The binder covers a face of the target, a BrnT family toxin from a Deltaproteobacteria bacterium, where strands bearing hydrophobic side chains lie between an arginine-rich loop and a helical region. All structures and binding effects described here are model predictions, not experimental findings.

Target sequence: MRFRELEAEWDDDNIEHIARHGVTPEEVEEIVYEDCYPSWIVRGRRRGIKETRWTVFGQTCAGRYLIAVIAPYTQRGVWRAVTARDMEHHTRRRYQQWRRS

Starting antibody Fv: VH: QVQLQESGPGLVKPSETLSLTCTVSGGSLFFYYWSWIRQPPGKGLEWIGYIFFDETTDYNPSLKSRVTISVDTAKNQFSLNLNSVTAADTAVYYCAREASWEEYRGKPEFGIDVWGQGTPVTVSS VL: DIVMTQSPLSLPVTPGEPASMSCRSSQSLLDKTGETFLDWYLQKPGQSPQLLIYLASNRASGVSDRFSGSGSGTNFTLKISRVEAEDVGVYYCMQSLQVPLTFGPGTKVDIK

Predicted complex (target, then binder):
Amino acid sequence: MRFRELEAEWDDDNIEHIARHGVTPEEVEEIVYEDCYPSWIVRGRRRGIKETRWTVFGQTCAGRYLIAVIAPYTQRGVWRAVTARDMEHHTRRRYQQWRRS
Amino acid sequence: QVQLQESGPGLVKPSETLSLTCTVSGGSLFFYYWSWIRQPPGKGLEWIGYIFFDETTDYNPSLKSRVTISVDTAKNQFSLNLNSVTAADTAVYYCAREASWEEYRGKPEFGIDVWGQGTPVTVSS
Amino acid sequence: DIVMTQSPLSLPVTPGEPASMSCRSSQSLLDKTGETFLDWYLQKPGQSPQLLIYLASNRASGVSDRFSGSGSGTNFTLKISRVEAEDVGVYYCMQSLQVPLTFGPGTKVDIK
Repeated sequence: MRFRELEAEWDDDNIEHIARHGVTPEEVEEIVYEDCYPSWIVRGRRRGIKETRWTVFGQTCAGRYLIAVIAPYTQRGVWRAVTARDMEHHTRRRYQQWRRS
Repeated sequence: QVQLQESGPGLVKPSETLSLTCTVSGGSLFFYYWSWIRQPPGKGLEWIGYIFFDETTDYNPSLKSRVTISVDTAKNQFSLNLNSVTAADTAVYYCAREASWEEYRGKPEFGIDVWGQGTPVTVSS
Repeated sequence: DIVMTQSPLSLPVTPGEPASMSCRSSQSLLDKTGETFLDWYLQKPGQSPQLLIYLASNRASGVSDRFSGSGSGTNFTLKISRVEAEDVGVYYCMQSLQVPLTFGPGTKVDIK
């Protein structure tokens, strides 16, 4: 997978941003790399604008359901977290349904 | 089980502003275009415009000088304002969800896959 | 604007028999990623439209396999392999390649 070929890039800004939702870098890495559970990875596709950021719906090894937005920087070999937070109830059900199919 | 429900007045006077709200229940606003589409009596469908979840908008050029679409993520709602209405704006107004996304290793998902019930709006003195 | 046309505008059908209708666009609906941005919608009497086919040939969730879409470029076909009474309504094609999104005038399907 392309994300498995990229390294997570963390700095004070994106660490602090996800910490506002009680999320750690390790938790985001777990769902991006699918360490314990498969992740549903999707992106929006706008007419005339190619979206470069991906949304990751995943479950951490400790069982936490997260949604993260990540940006690949393939020329630098990295990806960056843009935001991450807990899934809302409807999103969690949609992810669980996806995972069973 | 995403459901969309239009709300707003069914009668608007000429030259006034038509204001409609669509309430989204049972789903997230992420990745979708949130659209307004209308159908004059006995006529076909006309796309008015949409708002993407990042608040980016596009409008039908025939209406763009009079239309504003907005989103309230806290209320899970999006809205239509159409200024300076005339009798030609009489129609059933639908809010709708357009899928426009792809999975990392899957097939793209597209199309206006959820529609509201529609709300009739008459422009009359 | 991409102009969408449909034929026939009125299509009388007999239950149990196949039916076919056409849609044309004023320009190709194929994008640079190889996808064709053409949808089909059914509006049953007194109801909101519902998605049948997206990206020319993909059935939406819950749509009977009696419905199939085909075509590429500027010419598109919707087929019903065996018509049922519940298929009555107006069928619209729509292009979603570019703004403004535009619908065809519809094909009204009625029982003979």

Binder residues are marked HC (heavy chain) or LC (light chain) and numbered sequentially along each chain. Unmarked residues belong to the target. Each trial is compared with the parent, the best design at that point.

## Trial 1: HC 98

HC Glu98 to Gly removes a CDR-H3 side chain that forms a salt bridge with Arg47. In its presence, predicted binding is greatly diminished. The variant cannot be placed reliably, but lost charge pairing and a floppier loop are plausible causes.

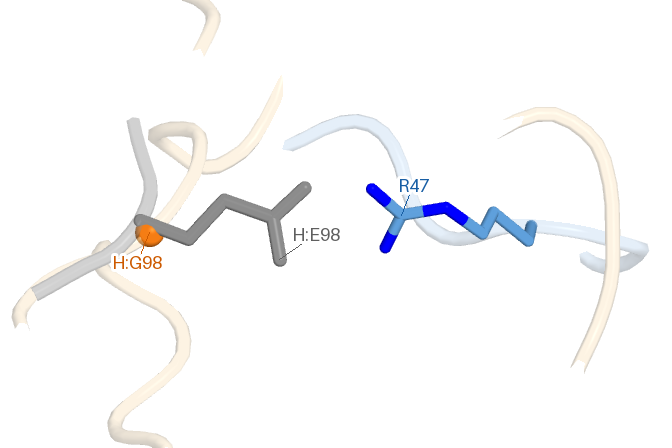
HC Glu98 to Gly near Arg47, overlaid on the parent's pose, with the old side chain gray, the new orange and target residues blue. These views use one predicted model apiece and draw its polar contacts as dashes; the text follows the consensus of the predictions, so the two can differ.

## Trial 2: HC 27

HC Gly27 to Ser alters a CDR-H1 residue that only grazes His90. Once it is introduced, the modelled interaction persists essentially unaltered. The serine finds no lasting partner, suggesting a peripheral position, and the parent stays.

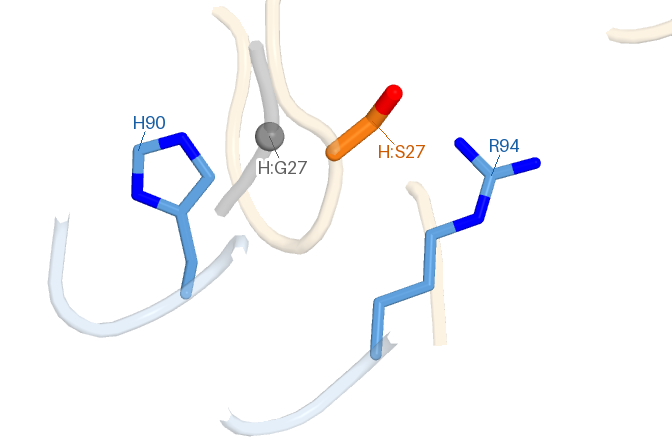
HC Gly27 to Ser, with His90 and Arg94.

## Trial 3: HC 30

Here HC Phe30 to Tyr is examined, at a CDR-H1 ring resting against Ile67. Predicted binding is enhanced, and this becomes the parent. Tyrosine keeps Ile67 and also reaches Phe57, probably covering this hydrophobic patch more fully.

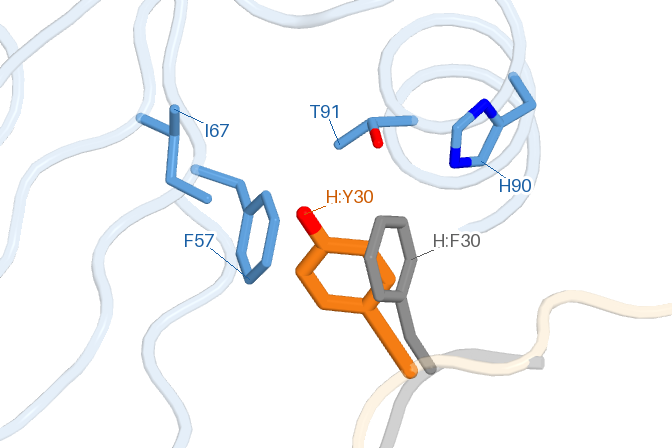
HC Phe30 to Tyr in the new pose, with Phe57, Ile67, His90 and Thr91.

## Trial 4: HC 101

HC Trp101 to Asp replaces a CDR-H3 ring lying against Val42. Relative to the parent, it makes a poorer predicted binder. The aspartate pairs with Arg45, but the pose shifts, and HC Ser100 loses its backbone hydrogen bond to that arginine. The salt bridge apparently cannot replace a large hydrophobic anchor.

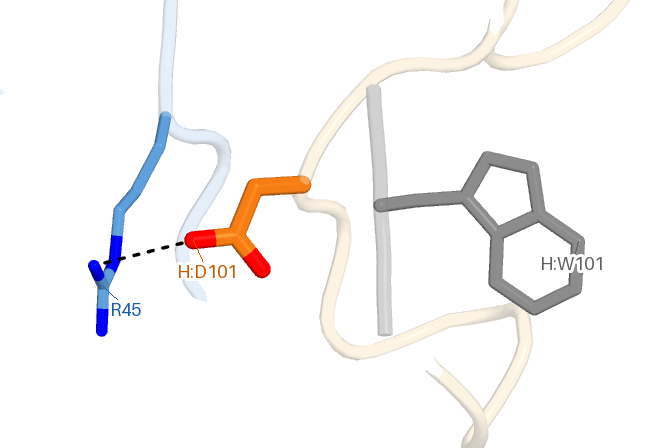
HC Trp101 to Asp in the new pose, with Arg45.

## Trial 5: HC 100 and 103

HC Ser100 to Asn comes with HC Glu103 to Asp, both in CDR-H3. The serine hydrogen-bonds to the Arg45 backbone, while the glutamate touches Trp40 and Val42 and hydrogen-bonds to Trp98. The pair is a predicted loss for binding. No dependable pose emerges, and neither substitution can be singled out.

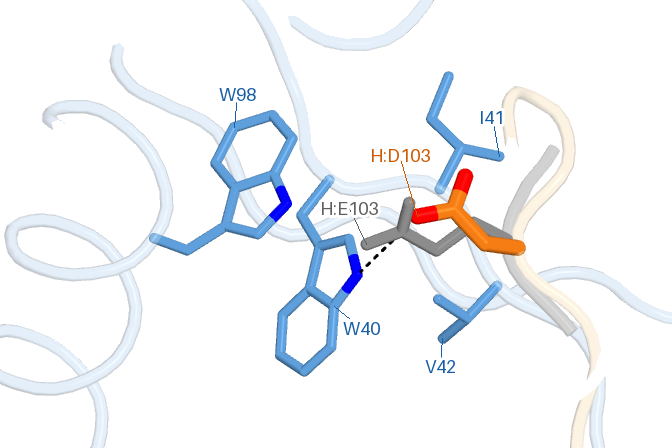
HC Glu103 to Asp, with Trp40, Ile41, Val42 and Trp98.

## Trial 6: HC 102 and 104

HC Glu102 to Trp and HC Tyr104 to Met also lie in CDR-H3. The glutamate forms salt bridges with Arg43 and Arg45, and the tyrosine sits among Met1, Phe3, Ile41 and Trp54. The variant gains predicted affinity, and both substitutions carry forward.

Tryptophan lies against both arginines, plausibly through cation–π interactions, while methionine retains Phe3, Ile41 and Trp54. The backbone hydrogen bonds to Arg43 and Ile41 survive. This trial alone cannot divide the credit.

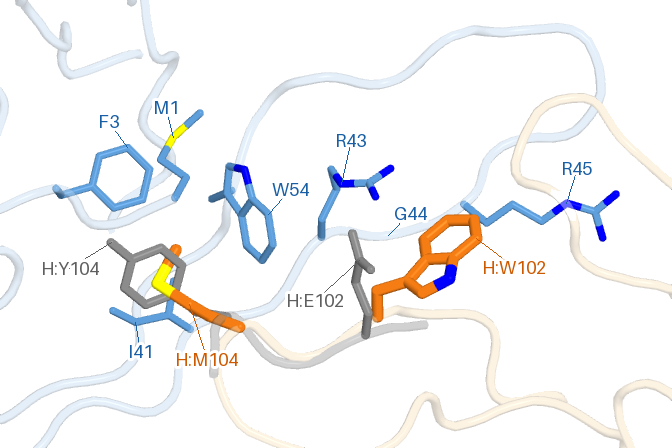
HC Glu102 to Trp and HC Tyr104 to Met, with Phe3, Ile41, Arg43, Arg45 and Trp54.

## Trial 7: HC 102

HC Trp102 to Glu takes the ring off Arg43 and Arg45, restoring the original acid. With it, modelled binding appears sharply diminished, and the pose becomes uncertain. Alongside HC Met104, at least, these arginines seem better served by an aromatic surface than by an opposite charge.

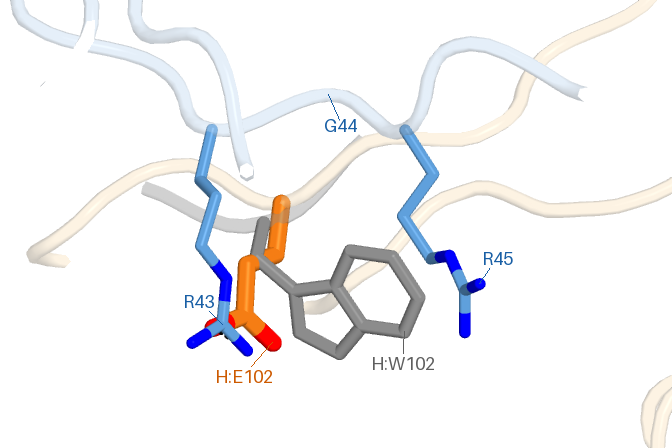
HC Trp102 to Glu, with Arg43, Gly44 and Arg45.

## Trial 8: HC 54

HC Asp54 to Glu lengthens the CDR-H2 acid paired with Arg46. Once it is introduced, the predicted interaction weakens greatly. The glutamate pairs with Arg85 instead, and LC Leu101 loses contact with Arg47. The shorter acid probably holds the arginine loop in better register.

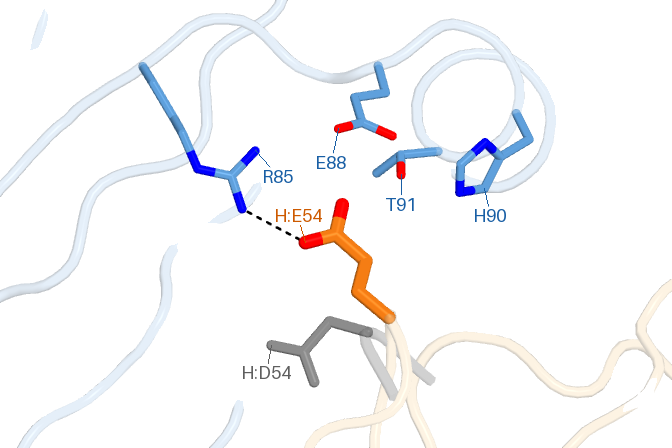
HC Asp54 to Glu in the new pose, with Arg85, Glu88, His90 and Thr91.

## Trial 9: HC 101

Here HC Trp101 to Met is examined, where the parent's ring touches Trp40, Val42 and Arg94. Predicted binding is much diminished. Methionine keeps only Val42. Since aspartate also falls short, the position likely needs a broad ring, beyond mere hydrophobicity.

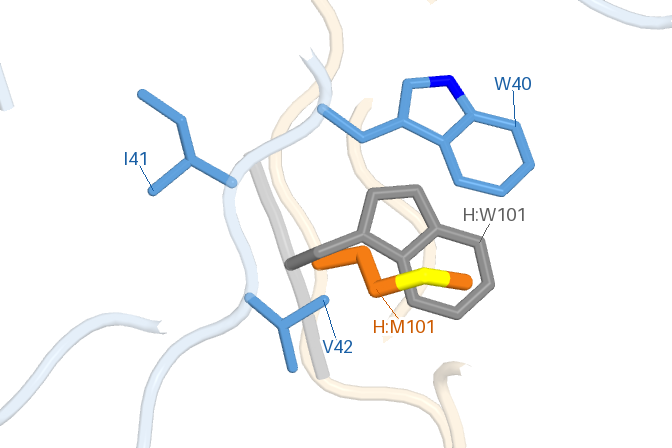
HC Trp101 to Met in the new pose, with Trp40, Ile41 and Val42.

## Trial 10: HC 31 and LC 33

HC Phe31 to Leu is combined with LC Thr33 to Asp. The CDR-H1 phenylalanine contacts Val42, Gly44 and Thr55, while the CDR-L1 threonine has no stable partner in the parent. Together they make a better predicted binder, which becomes the parent.

Leucine settles against Trp40 and Phe57, the aspartate brushes Arg43 and Lys50, and HC Arg105 gains a hydrogen bond to the Ser39 backbone. Either hydrophobic fit or added negative charge could be responsible.

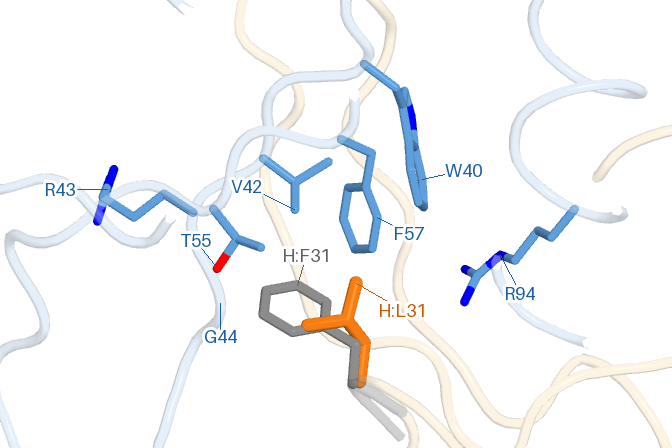
HC Phe31 to Leu, with Trp40, Val42, Gly44, Thr55 and Phe57.

## Trial 11: HC 104

HC Met104 to Thr shortens the side chain nestled among Met1, Phe3, Ile41 and Trp54. It is a large predicted loss for binding. Threonine only skims Ile41, and the backbone hydrogen bond there disappears. It is probably too short to fill this pocket.

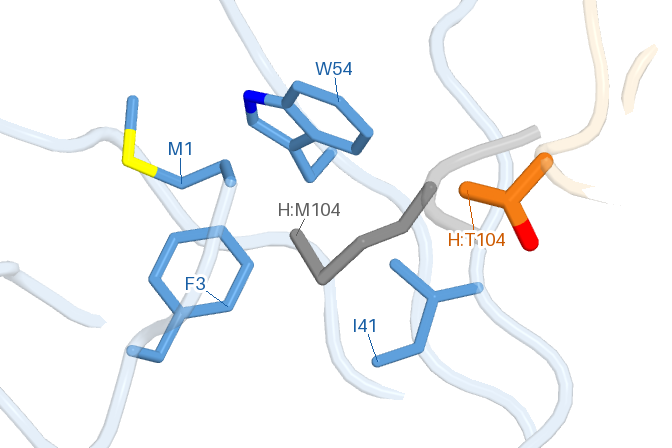
HC Met104 to Thr, with Met1, Phe3, Ile41 and Trp54.

## Trial 12: HC 102 and 104

HC Trp102 to Glu and HC Met104 to Thr together alter the contacts with Arg43 and Arg45 and with the Phe3 pocket. The variant loses much of its predicted affinity. Glutamate bridges both arginines, but threonine reaches only Ile41. Each is unfavorable alone, and the salt bridges apparently offer no rescue.

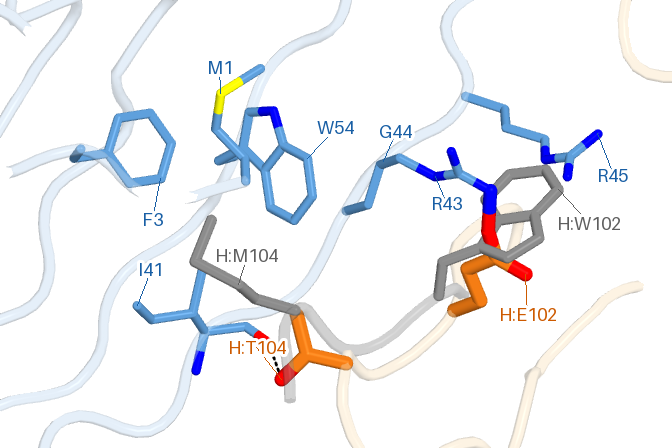
HC Trp102 to Glu and HC Met104 to Thr, with Phe3, Ile41, Arg43, Arg45 and Trp54.

## Trial 13: HC 30 and 104

HC Tyr30 to Ile accompanies HC Met104 to Arg. The tyrosine touches Phe57 and Ile67 and hydrogen-bonds to Arg85, while the methionine fills the Phe3 pocket. In their presence, computed binding appears greatly diminished.

Isoleucine keeps the hydrophobic contacts but loses Arg85. Arginine turns toward Glu34 and Ser39, leaving Met1, Phe3 and Trp54, and HC Arg105 loses its own bridge to Glu34. The vacated pocket is a plausible cause, though neither substitution is isolated.

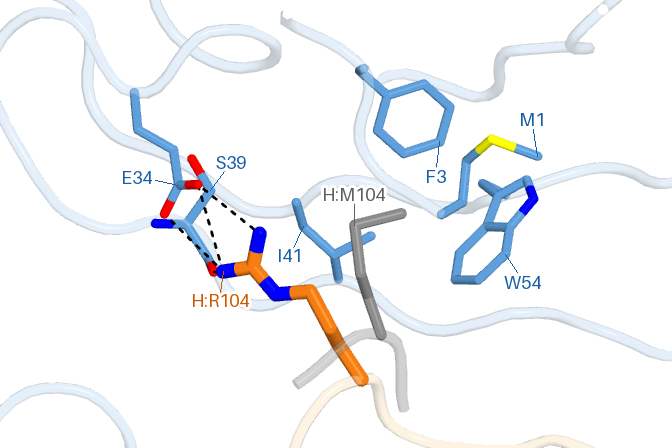
HC Met104 to Arg, with Met1, Phe3, Glu34, Ser39, Ile41 and Trp54.

## Trial 14: HC 100 and LC 35

HC Ser100 to Asn is paired with LC Glu35 to Asp in CDR-L1. The serine shares a backbone hydrogen bond with Arg45, and the glutamate has no persistent contact in the parent. Once both are introduced, the modelled interaction weakens sharply. Asparagine keeps the bond and leans on Arg45, while the aspartate remains unengaged, so the contacts do not explain the drop.

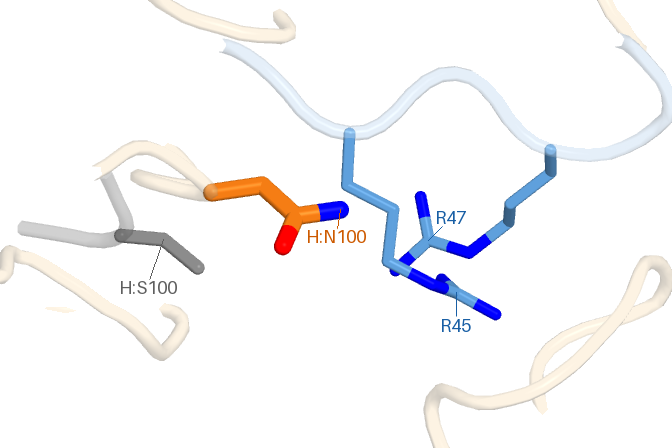
HC Ser100 to Asn, with Arg45 and Arg47.

## Trial 15: LC 37

Here LC Phe37 to Trp is examined, at a CDR-L1 ring set against Arg45. Predicted binding is greatly diminished. Tryptophan touches the same arginine, so the contacts give no clear reason, though crowding is possible.

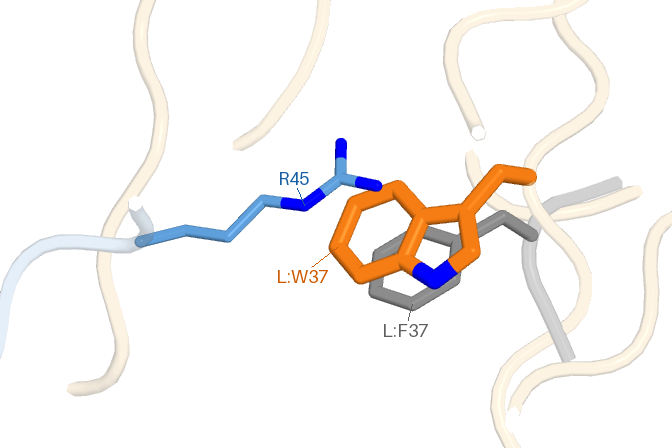
LC Phe37 to Trp, with Arg45.

## Trial 16: HC 103 and 104

HC Glu103 to Asp joins HC Met104 to Thr. The glutamate rests on and hydrogen-bonds to Trp40, and the methionine occupies the Phe3 pocket. Relative to the parent, the pair makes a far poorer predicted binder. Aspartate trades Trp40 for Val42, and threonine touches Ile41 and Trp54 but misses Met1 and Phe3. Threonine alone is already costly, so the aspartate's share is unknown.

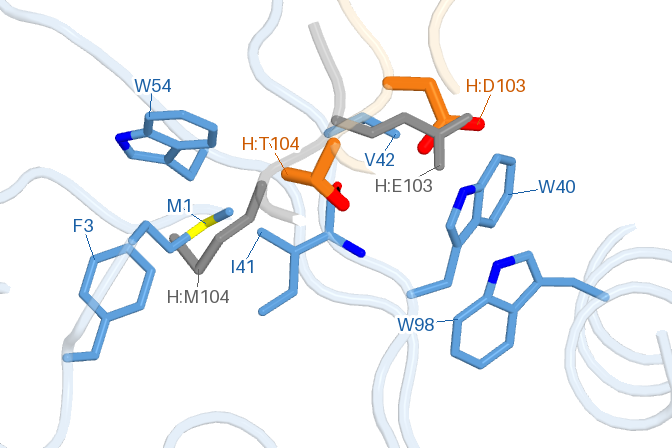
HC Glu103 to Asp and HC Met104 to Thr, with Phe3, Trp40, Ile41, Val42 and Trp54.

## What the target wants

The best design comes from trial 10 and carries HC Tyr30, HC Leu31, HC Trp102, HC Met104 and LC Asp33. It is predicted to bind far better than the starting design, with moderate confidence in the modelled interface.

Final sequence: VH: QVQLQESGPGLVKPSETLSLTCTVSGGSLYLYYWSWIRQPPGKGLEWIGYIFFDETTDYNPSLKSRVTISVDTAKNQFSLNLNSVTAADTAVYYCAREASWWEMRGKPEFGIDVWGQGTPVTVSS VL: DIVMTQSPLSLPVTPGEPASMSCRSSQSLLDKDGETFLDWYLQKPGQSPQLLIYLASNRASGVSDRFSGSGSGTNFTLKISRVEAEDVGVYYCMQSLQVPLTFGPGTKVDIK

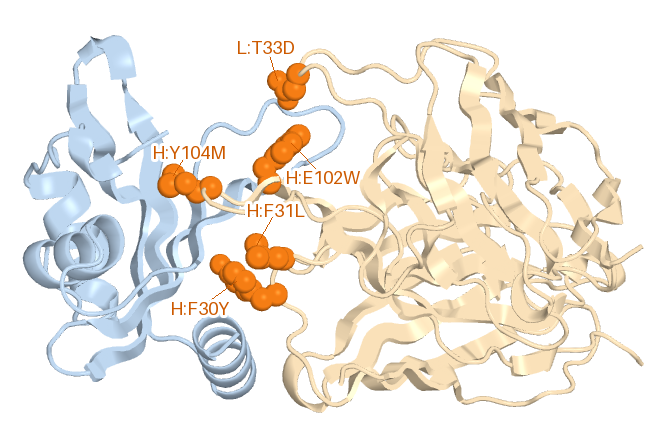
The final complex, with the target pale blue, the binder pale orange and the substituted side chains as orange spheres.

The predictions favor a CDR-H3 that makes backbone hydrogen bonds to Ile41, Arg43 and Arg45 and carries large side chains: HC Trp101 over Trp40 and Val42, HC Trp102 against Arg43 and Arg45, and a long hydrophobic residue such as HC Met104 in the Phe3 pocket. They favor HC Tyr30 on Phe57 and Ile67, with HC Leu31 and LC Asp33 supported only as a pair. In the arginine loop, they favor keeping HC Asp54 on Arg46 and HC Glu98 on Arg47.

They disfavor shrinking the CDR-H3 anchors, lengthening HC Asp54 and enlarging LC Phe37. HC Ser100 and HC Glu103 are best retained, although their replacements appear only in combinations. Despite the target's many arginines, trading a well-seated ring for an acid lowers predicted binding even when a salt bridge forms.